# Reshaping an antibody against a FeoC domain protein

The target is a transcriptional regulator HTH-type FeoC domain-containing protein from Haematospirillum, possibly just one domain of it, and the binder is an antibody Fv.

Target sequence: MNSLFAIRHCLQTYGPLSAADIAAHVNSTEEAVEPLIERWIAKGKARRITAPPPCGTRRGGCTTCPSVSVDLYEWV

Starting antibody: VH: QVQLQESGGGLVNLGGSMTLSCVASGFTFDGYFMSWVRQTPEKTLELVAAIADGDGFTYYPDTLKGRVTISRDNAKKTLYLQMSSLNFEDTALYYCAREDLTSSYFDYWGQGTTVTVSS VL: DIELTQSPPSLPVSLGDQVSISCRSSQSLLSFSGNNYLHWYLQKPGQSPKLVIYKASNRDSGVPDRFSGSGSGTDFTLKISRVAAEDLGLYFCSQGFKEPETFGSGTKLEIK

Backbone model:
Amino acid sequence: MNSLFAIRHCLQTYGPLSAADIAAHVNSTEEAVEPLIERWIAKGKARRITAPPPCGTRRGGCTTCPSVSVDLYEWV
Amino acid sequence: QVQLQESGGGLVNLGGSMTLSCVASGFTFDGYFMSWVRQTPEKTLELVAAIADGDGFTYYPDTLKGRVTISRDNAKKTLYLQMSSLNFEDTALYYCAREDLTSSYFDYWGQGTTVTVSS
Amino acid sequence: DIELTQSPPSLPVSLGDQVSISCRSSQSLLSFSGNNYLHWYLQKPGQSPKLVIYKASNRDSGVPDRFSGSGSGTDFTLKISRVAAEDLGLYFCSQGFKEPETFGSGTKLEIK
Repeated sequence: MNSLFAIRHCLQTYGPLSAADIAAHVNSTEEAVEPLIERWIAKGKARRITAPPPCGTRRGGCTTCPSVSVDLYEWV
Repeated sequence: QVQLQESGGGLVNLGGSMTLSCVASGFTFDGYFMSWVRQTPEKTLELVAAIADGDGFTYYPDTLKGRVTISRDNAKKTLYLQMSSLNFEDTALYYCAREDLTSSYFDYWGQGTTVTVSS
Repeated sequence: DIELTQSPPSLPVSLGDQVSISCRSSQSLLSFSGNNYLHWYLQKPGQSPKLVIYKASNRDSGVPDRFSGSGSGTDFTLKISRVAAEDLGLYFCSQGFKEPETFGSGTKLEIK
């Protein structure tokens, strides 16, 4: 399976996702997938967004999410 | 060994049409982004068209939209460029180029085919 | 489109000279993963362009270590420490940060 097109499918199906989540979906590493995500960004087909993680403190009483902004990638 | 060989260039009248071809060998053609890049007589390089495999996403510069079409035939390992309404600014050496999978540079170029637009 | 300003346009040299070629981008070419999508090509007379340096500082396979690339963001430099006859020709920078890929106007390296 070509990793570049696997990443496209992943983003089209499950996005937005972090680089870590994309890597898990395609059985790879963040280091290997980041350049490929950037290829789609260069083509204008994907974009990076910065968002608070979905894990808010309301789950199980955690109050320590001040530093958990993450970069997510979505298919345009 | 990767090889790209362009053909189909030549002399064409102002307002005319032509199709360029590029035959590829030595790699898995299906998996690569392919592009046409031209070099003007002033030696300026510019992207003419690009095509992804799979969904067939294409790119055209705004100045060329509507009069160029890039296509590929993966069974024949061949890339095509159809051009119409040719003008003097289209006179150039046209290269077929393969884009690297992990970085966005052109790692292989053909020898080019010359298009000359005359009146 | 991202504009690349390349200087000088012509660079007359003697063999053995050290030279530098500059490429300046209208936008940063530095990605969030730390990659600079700026590349250098050499086109010898009668030949197609061939990659010399990719992602600002990485030599392509078979490129001698007298070639080095540096810079980040908007300002990039190609250096040749001891110009040899096989280094003569037309040098282009290019960017792959945002489609369309664009090229500098070229620097002709030639004997004085």

The site is mostly helical. Target residues Leu4, Phe5 and Trp40 offer a hydrophobic patch, with Arg8, Glu38, Arg39 and Lys43 supplying charge. Binder residues are always marked heavy or light below, and unmarked residues are the target's. Numbering runs sequentially along each chain.

Every structure and binding outcome here comes from computation, with nothing measured. Each mutant is built on the best design so far and compared with it.

## 1. Heavy Phe33Trp and heavy Leu101Tyr

Heavy Phe33 rests against Leu4, Phe5, Trp40 and Lys43, while heavy Leu101 grazes Asn2, Leu36 and Arg39. Could these swaps weaken the interaction?

Yes, they are predicted to weaken it, so both are dropped. The tyrosine gains packing on Leu4 and Leu36 and a backbone hydrogen bond to Arg39, but the tryptophan loses Phe5. The larger ring may fit this patch less well.

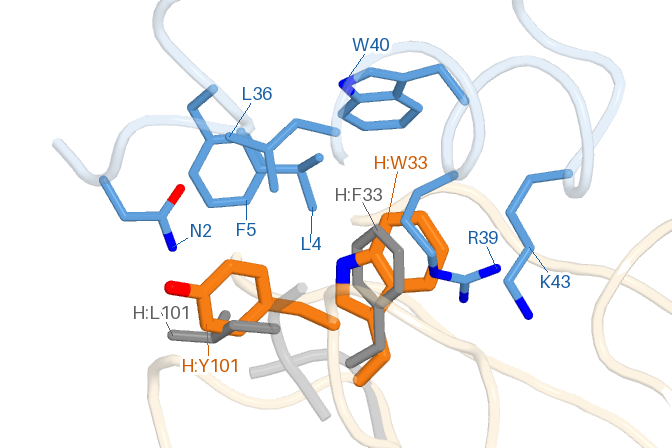
Heavy Phe33Trp and Leu101Tyr near Leu4, Phe5 and Trp40, with old side chains gray, new ones orange and target residues blue. Each close-up shows one of several predicted models, with close polar atoms joined by dashes; the text follows the consensus of the predictions, so the two can differ.

## 2. Heavy Asp100Gly and light Lys98Tyr

Heavy Asp100 only brushes Arg39, and light Lys98 only brushes Ala42. Keep, cut, or indifferent?

Cut; predicted binding is far worse. The mutant has no reliable docked position, which such faint original contacts do not explain.

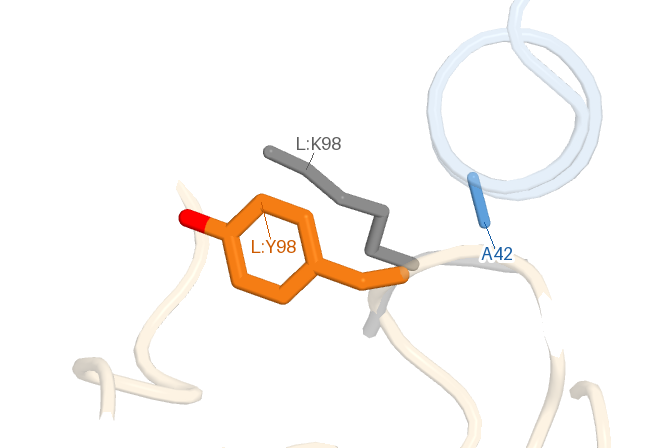
Light Lys98Tyr near Ala42, laid onto the earlier design's pose.

## 3. Heavy Asp55Arg and light Lys98Asn

Heavy Asp55 forms a salt bridge with Arg8, and light Lys98 skims Ala42. What happens to binding?

It is expected to fall sharply, and the mutant is discarded. Its placement is uncertain. Facing Arg8 with another arginine plausibly turns attraction into repulsion, though the light swap may contribute.

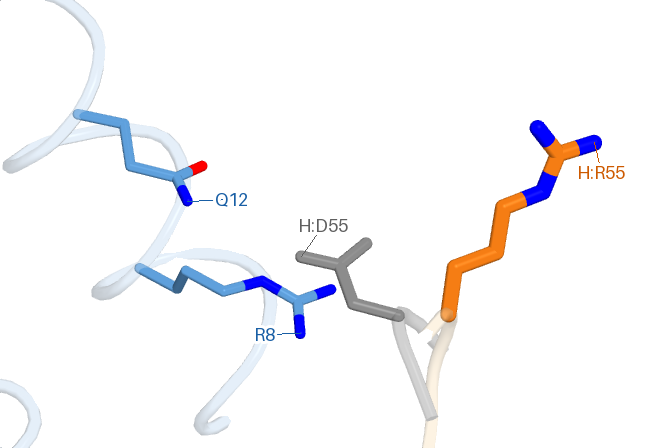
Heavy Asp55Arg with Arg8 and Gln12.

## 4. Light Ser33Val and light Phe97Val

Light Ser33 touches Glu34 and hydrogen-bonds to Glu38 through both backbone and side chain. Light Phe97 grazes Ala42. Could this pair weaken the interaction?

Unlikely; it is predicted to strengthen it, and both swaps carry forward. Light Val33 keeps the backbone bond and lies against both glutamates, while light Val97 still just grazes Ala42. Light Asn35 gains a hydrogen bond to Glu38, and heavy Phe57 reaches Arg8. Added packing may outweigh the lost hydroxyl.

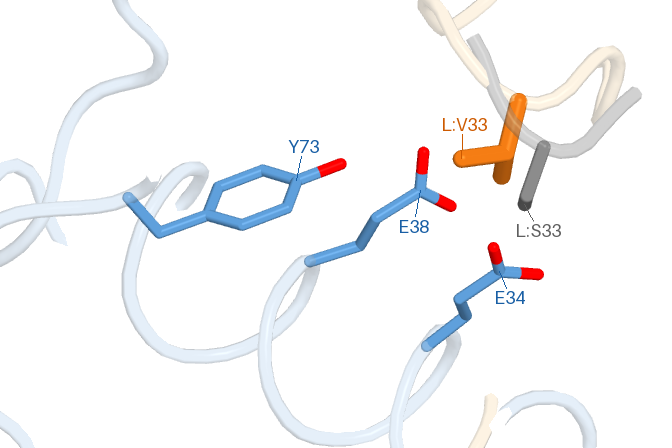
Light Ser33Val with Glu34, Glu38 and Tyr73.

## 5. Light Val97Leu and light Glu101Asp

Light Val97 sits at the edge of Ala42, and light Glu101 forms a salt bridge with Lys43. Do we keep these swaps, cut them, or shrug?

Cut; computed binding worsens. The leucine adds no contact, and heavy Phe57 slips off Arg8 and Trp75. The aspartate loses the salt bridge, probably because it is one carbon too short.

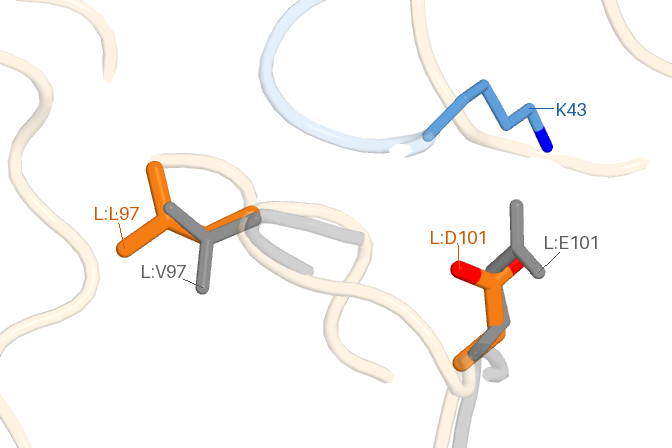
Light Val97Leu and Glu101Asp with Lys43.

## 6. Heavy Asp55Tyr and heavy Thr102Phe

Heavy Asp55 pairs with Arg8, and heavy Thr102 leans on Pro35. Where does binding go?

Steeply down in the prediction, so neither swap stays. No dependable pose emerges. Losing the acid, crowding Pro35 with a ring, or both could be responsible.

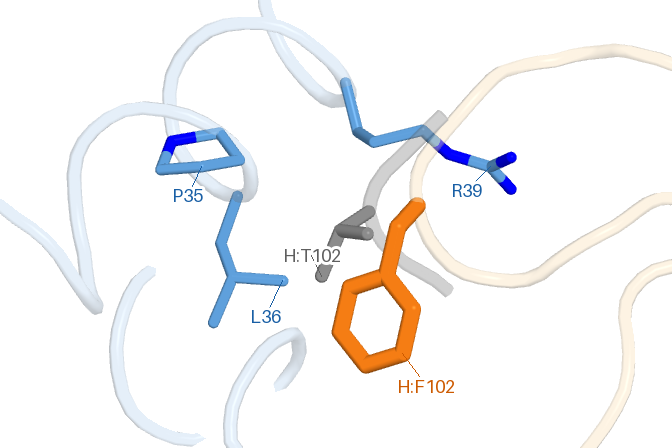
Heavy Thr102Phe with Pro35, Leu36 and Arg39.

## 7. Heavy Ala52Leu and light Val33Phe

Heavy Ala52 hardly reaches Trp40. Light Val33 contacts Glu34 and Glu38. Might these swaps loosen the interaction?

Unlikely; modelled binding improves, and this becomes the best design so far. The leucine nestles against Phe5 and Trp40, while the phenylalanine keeps the valine's contacts and adds Tyr73. Heavy Asp53 takes over the Arg8 salt bridge from heavy Asp55. Either larger side chain may help by covering exposed aromatic surface.

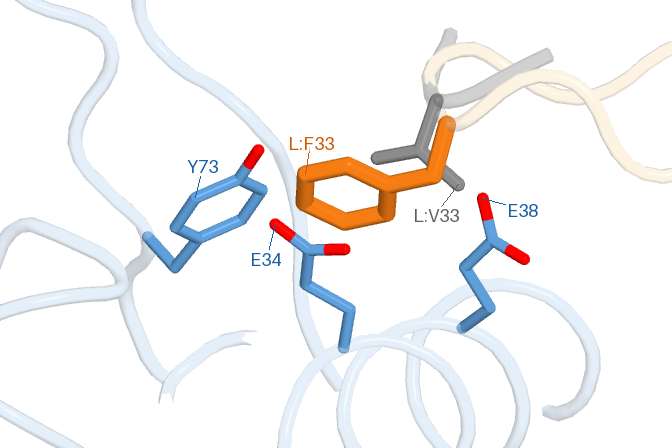
Light Val33Phe with Glu34, Glu38 and Tyr73.

## 8. Heavy Asp30Phe and light Ser31Pro

Heavy Asp30 brushes Phe5, and light Ser31 hydrogen-bonds to Glu38. What is the call on this pair?

Cut; binding is predicted to be much weaker. The new ring meets Phe5, but proline can only rest against Glu38, and light Asn35 loses its bond to that glutamate too. Disrupting these hydrogen bonds likely costs more than the packing returns.

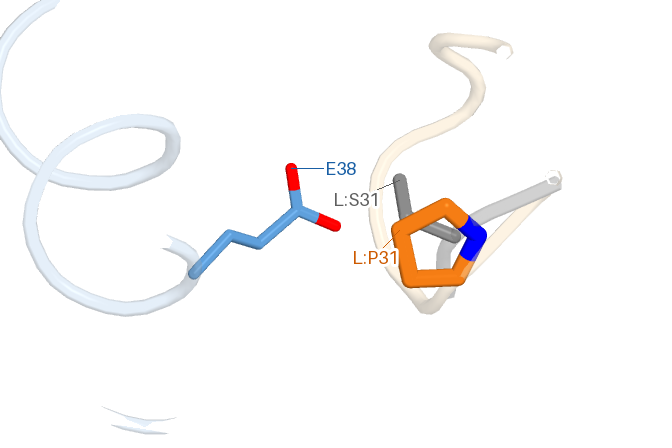
Light Ser31Pro with Glu38.

## 9. Heavy Phe57Tyr and light Phe33Ser

Heavy Phe57 lies against Trp40, Lys43 and Lys45, and light Phe33 against Glu34, Glu38 and Tyr73. What happens to binding in this mutant?

It is expected to stay put, so the best design so far stands. The tyrosine keeps the same partners. The serine trades packing for a hydrogen bond to Glu38, while light Phe32 picks up Glu38, Ile41 and Tyr73, perhaps compensating.

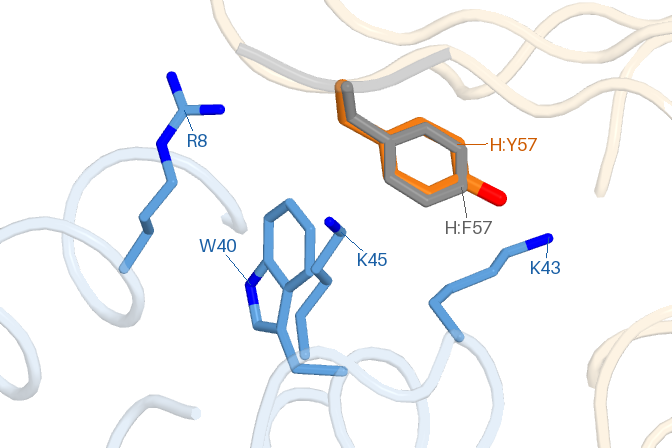
Heavy Phe57Tyr with Arg8, Trp40, Lys43 and Lys45.

## 10. Heavy Thr102Val and light Phe33Ser

Heavy Thr102 touches Pro35, while light Phe33 spans Glu34, Glu38 and Tyr73. Could these swaps weaken the interaction?

Yes, predicted binding weakens, and both are dropped. The valine still touches Pro35. The serine again bonds to Glu38 and gives up Tyr73, but this time light Phe32 does not step in. That may explain the difference, though the valine cannot be ruled out.

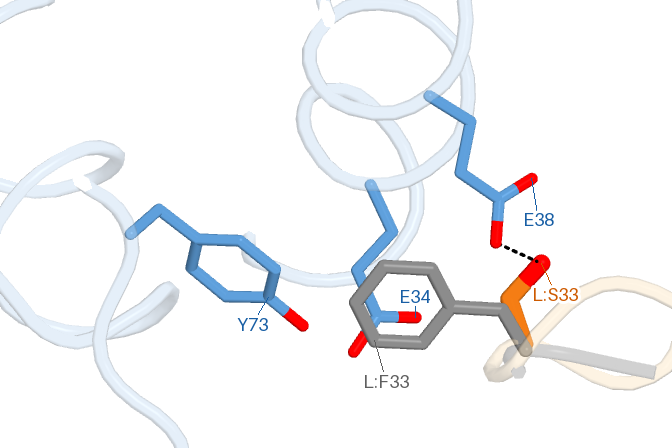
Light Phe33Ser with Glu34, Glu38 and Tyr73.

## 11. Light Phe32His and light Lys98Glu

Light Phe32 rests on Arg48 and Asp71, and light Lys98 skims Ala42. Keep, cut, or indifferent?

Indifferent; computed binding is flat, and neither is adopted. Histidine preserves the packing and adds a hydrogen bond to Asp71, while heavy Thr102 loses Pro35. The glutamate remains peripheral, which may be why reversing the charge is tolerated.

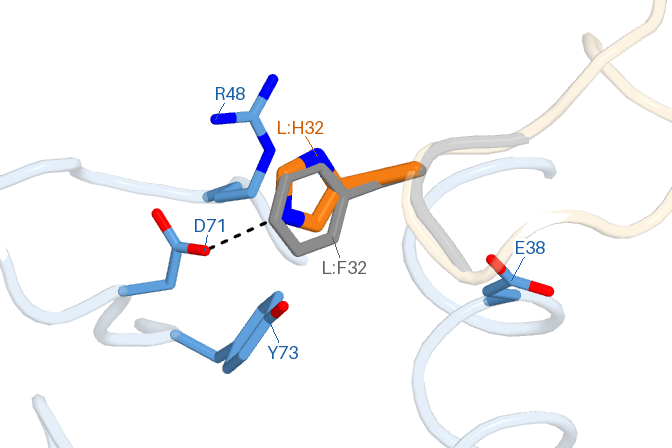
Light Phe32His with Glu38, Arg48, Asp71 and Tyr73.

## 12. Heavy Leu52Tyr and heavy Ser104Arg

Heavy Leu52 sits against Phe5 and Trp40, while heavy Ser104 just reaches Arg39. How does binding respond?

It is predicted to plunge, and the mutant is set aside. The tyrosine loses Phe5. The arginine bonds to the Glu38 backbone and presses against Glu38, Arg39 and Ala42. Extra contacts need not help: both residues may be too bulky, and the arginine brings positive charge beside Arg39.

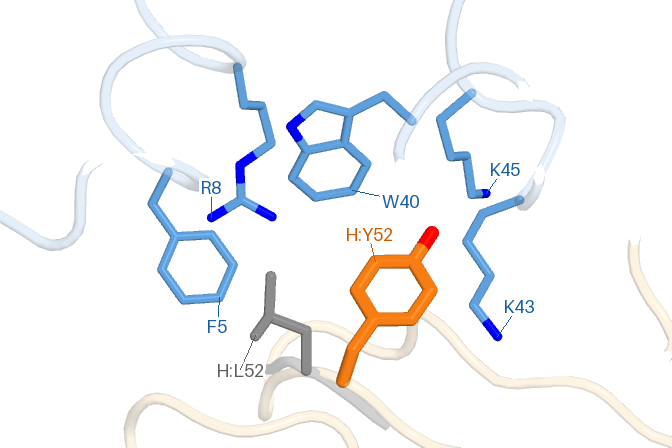
Heavy Leu52Tyr with Phe5, Arg8, Trp40, Lys43 and Lys45.

## 13. Heavy Leu101Gln and heavy Thr102Asp

Heavy Leu101 grazes Leu4, Leu36 and Arg39, and heavy Thr102 touches Pro35. Could these swaps cost any binding?

Unlikely; modelled binding stays similar, and the best design so far is retained. The contacts are unchanged, suggesting that this part of the loop accepts modest polar side chains.

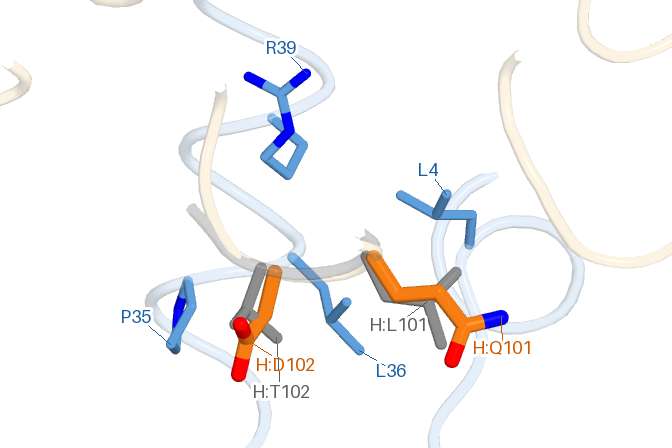
Heavy Leu101Gln and Thr102Asp with Leu4, Pro35, Leu36 and Arg39.

## 14. Heavy Glu99Tyr and light Glu101Trp

Both glutamates form salt bridges with Lys43. Are the swaps worth keeping?

No, cut them; predicted binding is far poorer. The antibody finds no convincing position on the target. Neutral rings cannot replace the charge pairing with Lys43, a likely cause, and their bulk may add to the harm.

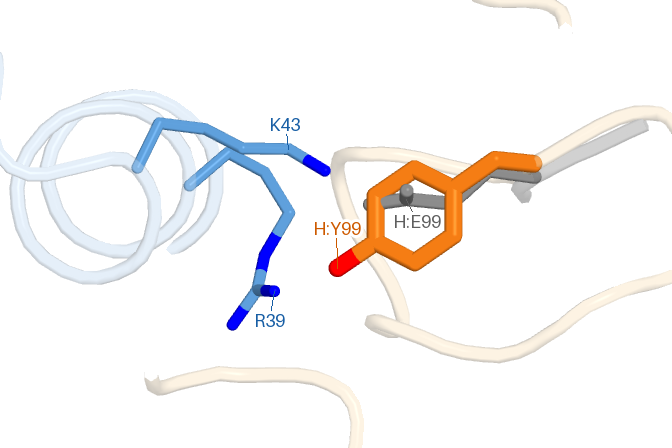
Heavy Glu99Tyr near Arg39 and Lys43, laid onto the earlier design's pose.

## 15. Heavy Asp53Val and heavy Leu101Trp

Heavy Asp53 touches Phe5 and forms a salt bridge with Arg8. Heavy Leu101 brushes Leu4, Leu36 and Arg39. What happens to binding?

It is expected to go down, so both are dropped. The valine keeps Phe5 but forfeits the salt bridge, and the tryptophan settles against Asn2 instead. Leaving Arg8 without its acid is a plausible cost.

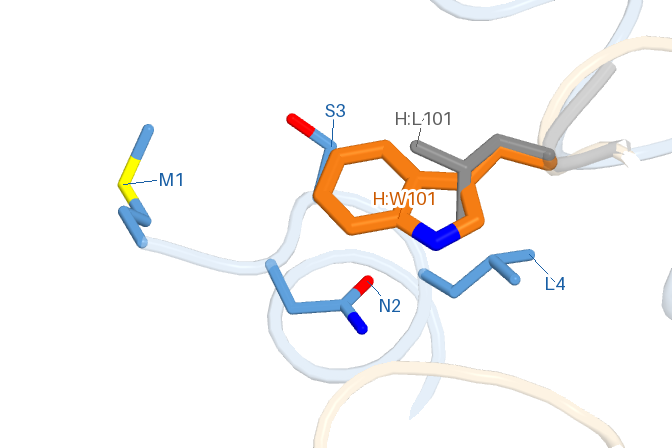
Heavy Leu101Trp with Met1, Asn2, Ser3 and Leu4.

## 16. Heavy Gly56Ala and heavy Phe57Tyr

Heavy Gly56 skims Arg8, and heavy Phe57 contacts Trp40, Lys43 and Lys45. Could this pair weaken the interaction?

Probably not; predicted binding is about level, and neither carries forward. The alanine grazes Arg8 and Lys45, and the tyrosine keeps both lysines but leaves Trp40. Light Glu99 loses its bridge to Lys43, where the other acids may suffice.

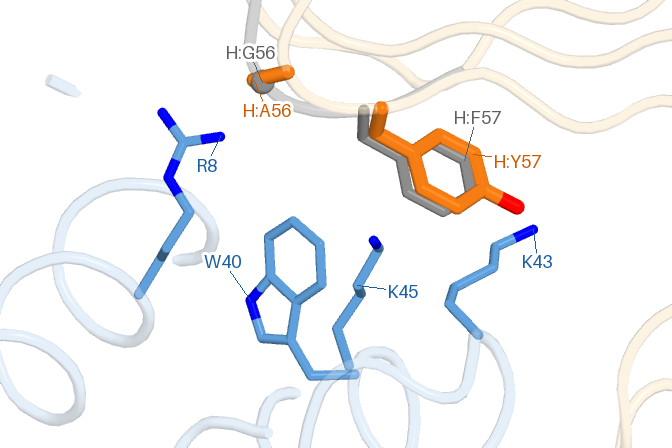
Heavy Gly56Ala and Phe57Tyr with Arg8, Trp40, Lys43 and Lys45.

## 17. Heavy Ser104Gly and light Gly96Ser

Heavy Ser104 brushes Arg39, and the backbone of light Gly96 hydrogen-bonds to it. Keep, cut, or indifferent?

Keep; computed binding improves, making this the best design so far. Both positions retain their contacts, while heavy Phe57 trades Lys43 for Arg8 and Trp75. The local contacts do not explain the gain, though the loops may sit slightly differently.

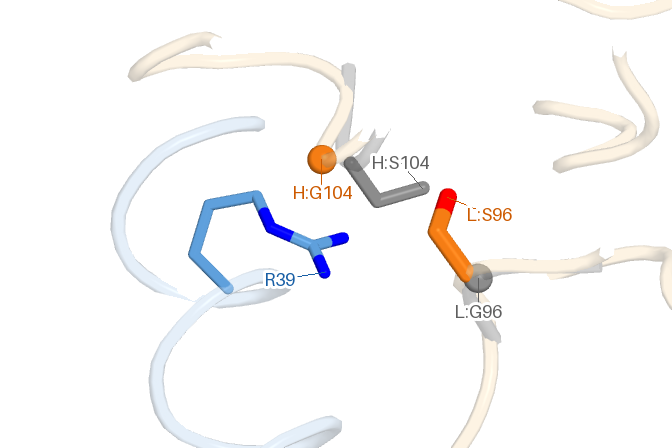
Light Gly96Ser and heavy Ser104Gly with Arg39.

## 18. Heavy Thr58Ile and heavy Leu101Ile

Heavy Thr58 has no lasting target contact, and heavy Leu101 grazes Asn2, Leu4, Leu36 and Arg39. Which way does binding move?

It is predicted to hold steady, so neither is adopted. Heavy Ile58 stays clear of the target, and heavy Ile101 rests on Leu4. Arg39 gains contacts with heavy Thr102 and light Tyr37 but loses its salt bridge with heavy Glu99, so the changes may cancel.

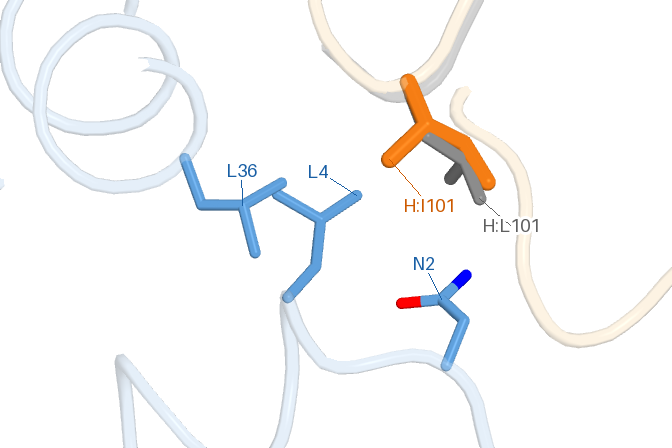
Heavy Leu101Ile with Asn2, Leu4 and Leu36.

## What does this target want from a binder?

The best design overall is mutant 17, predicted to bind far better than the start, with a confidently modelled interface. It carries heavy Ala52Leu and Ser104Gly and light Ser33Phe, Gly96Ser and Phe97Val.

Final antibody: VH: QVQLQESGGGLVNLGGSMTLSCVASGFTFDGYFMSWVRQTPEKTLELVAAILDGDGFTYYPDTLKGRVTISRDNAKKTLYLQMSSLNFEDTALYYCAREDLTSGYFDYWGQGTTVTVSS VL: DIELTQSPPSLPVSLGDQVSISCRSSQSLLSFFGNNYLHWYLQKPGQSPKLVIYKASNRDSGVPDRFSGSGSGTDFTLKISRVAAEDLGLYFCSQSVKEPETFGSGTKLEIK

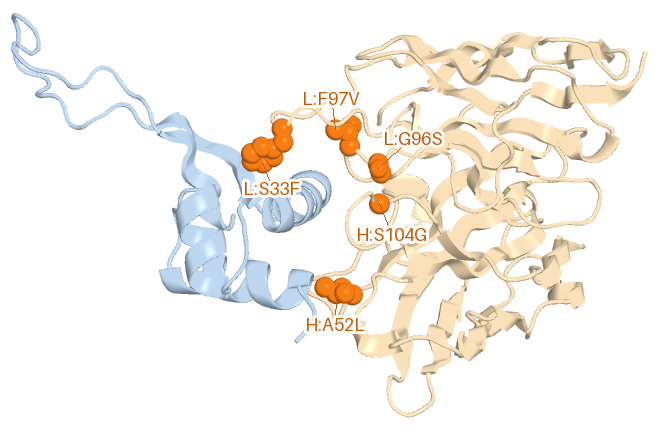
The final complex, with the target pale blue, the binder pale orange and side chains that differ from the start as orange spheres.

Swaps always came in pairs, so preferences at single positions are inferences. The predictions favor well-fitted hydrophobic side chains over Leu4, Phe5 and Trp40: phenylalanine at heavy 33, leucine at heavy 52, and phenylalanine or tyrosine at heavy 57.

They also favor acids facing the basic residues, with heavy Asp53 or Asp55 at Arg8, heavy Glu99 at Arg39 and Lys43, and light Glu99 and Glu101 at Lys43. Glu38 is best served by hydrogen bonds from light Ser31, Asn35 and Tyr37, with light Phe33 covering it and reaching Tyr73. Small residues suit heavy 104 and light 96, beside Arg39.

The predictions argue against removing or shortening those acids, placing arginine opposite Arg8 or Arg39, putting proline at light 31, and adding larger rings at heavy 33, 52, 101 or 102.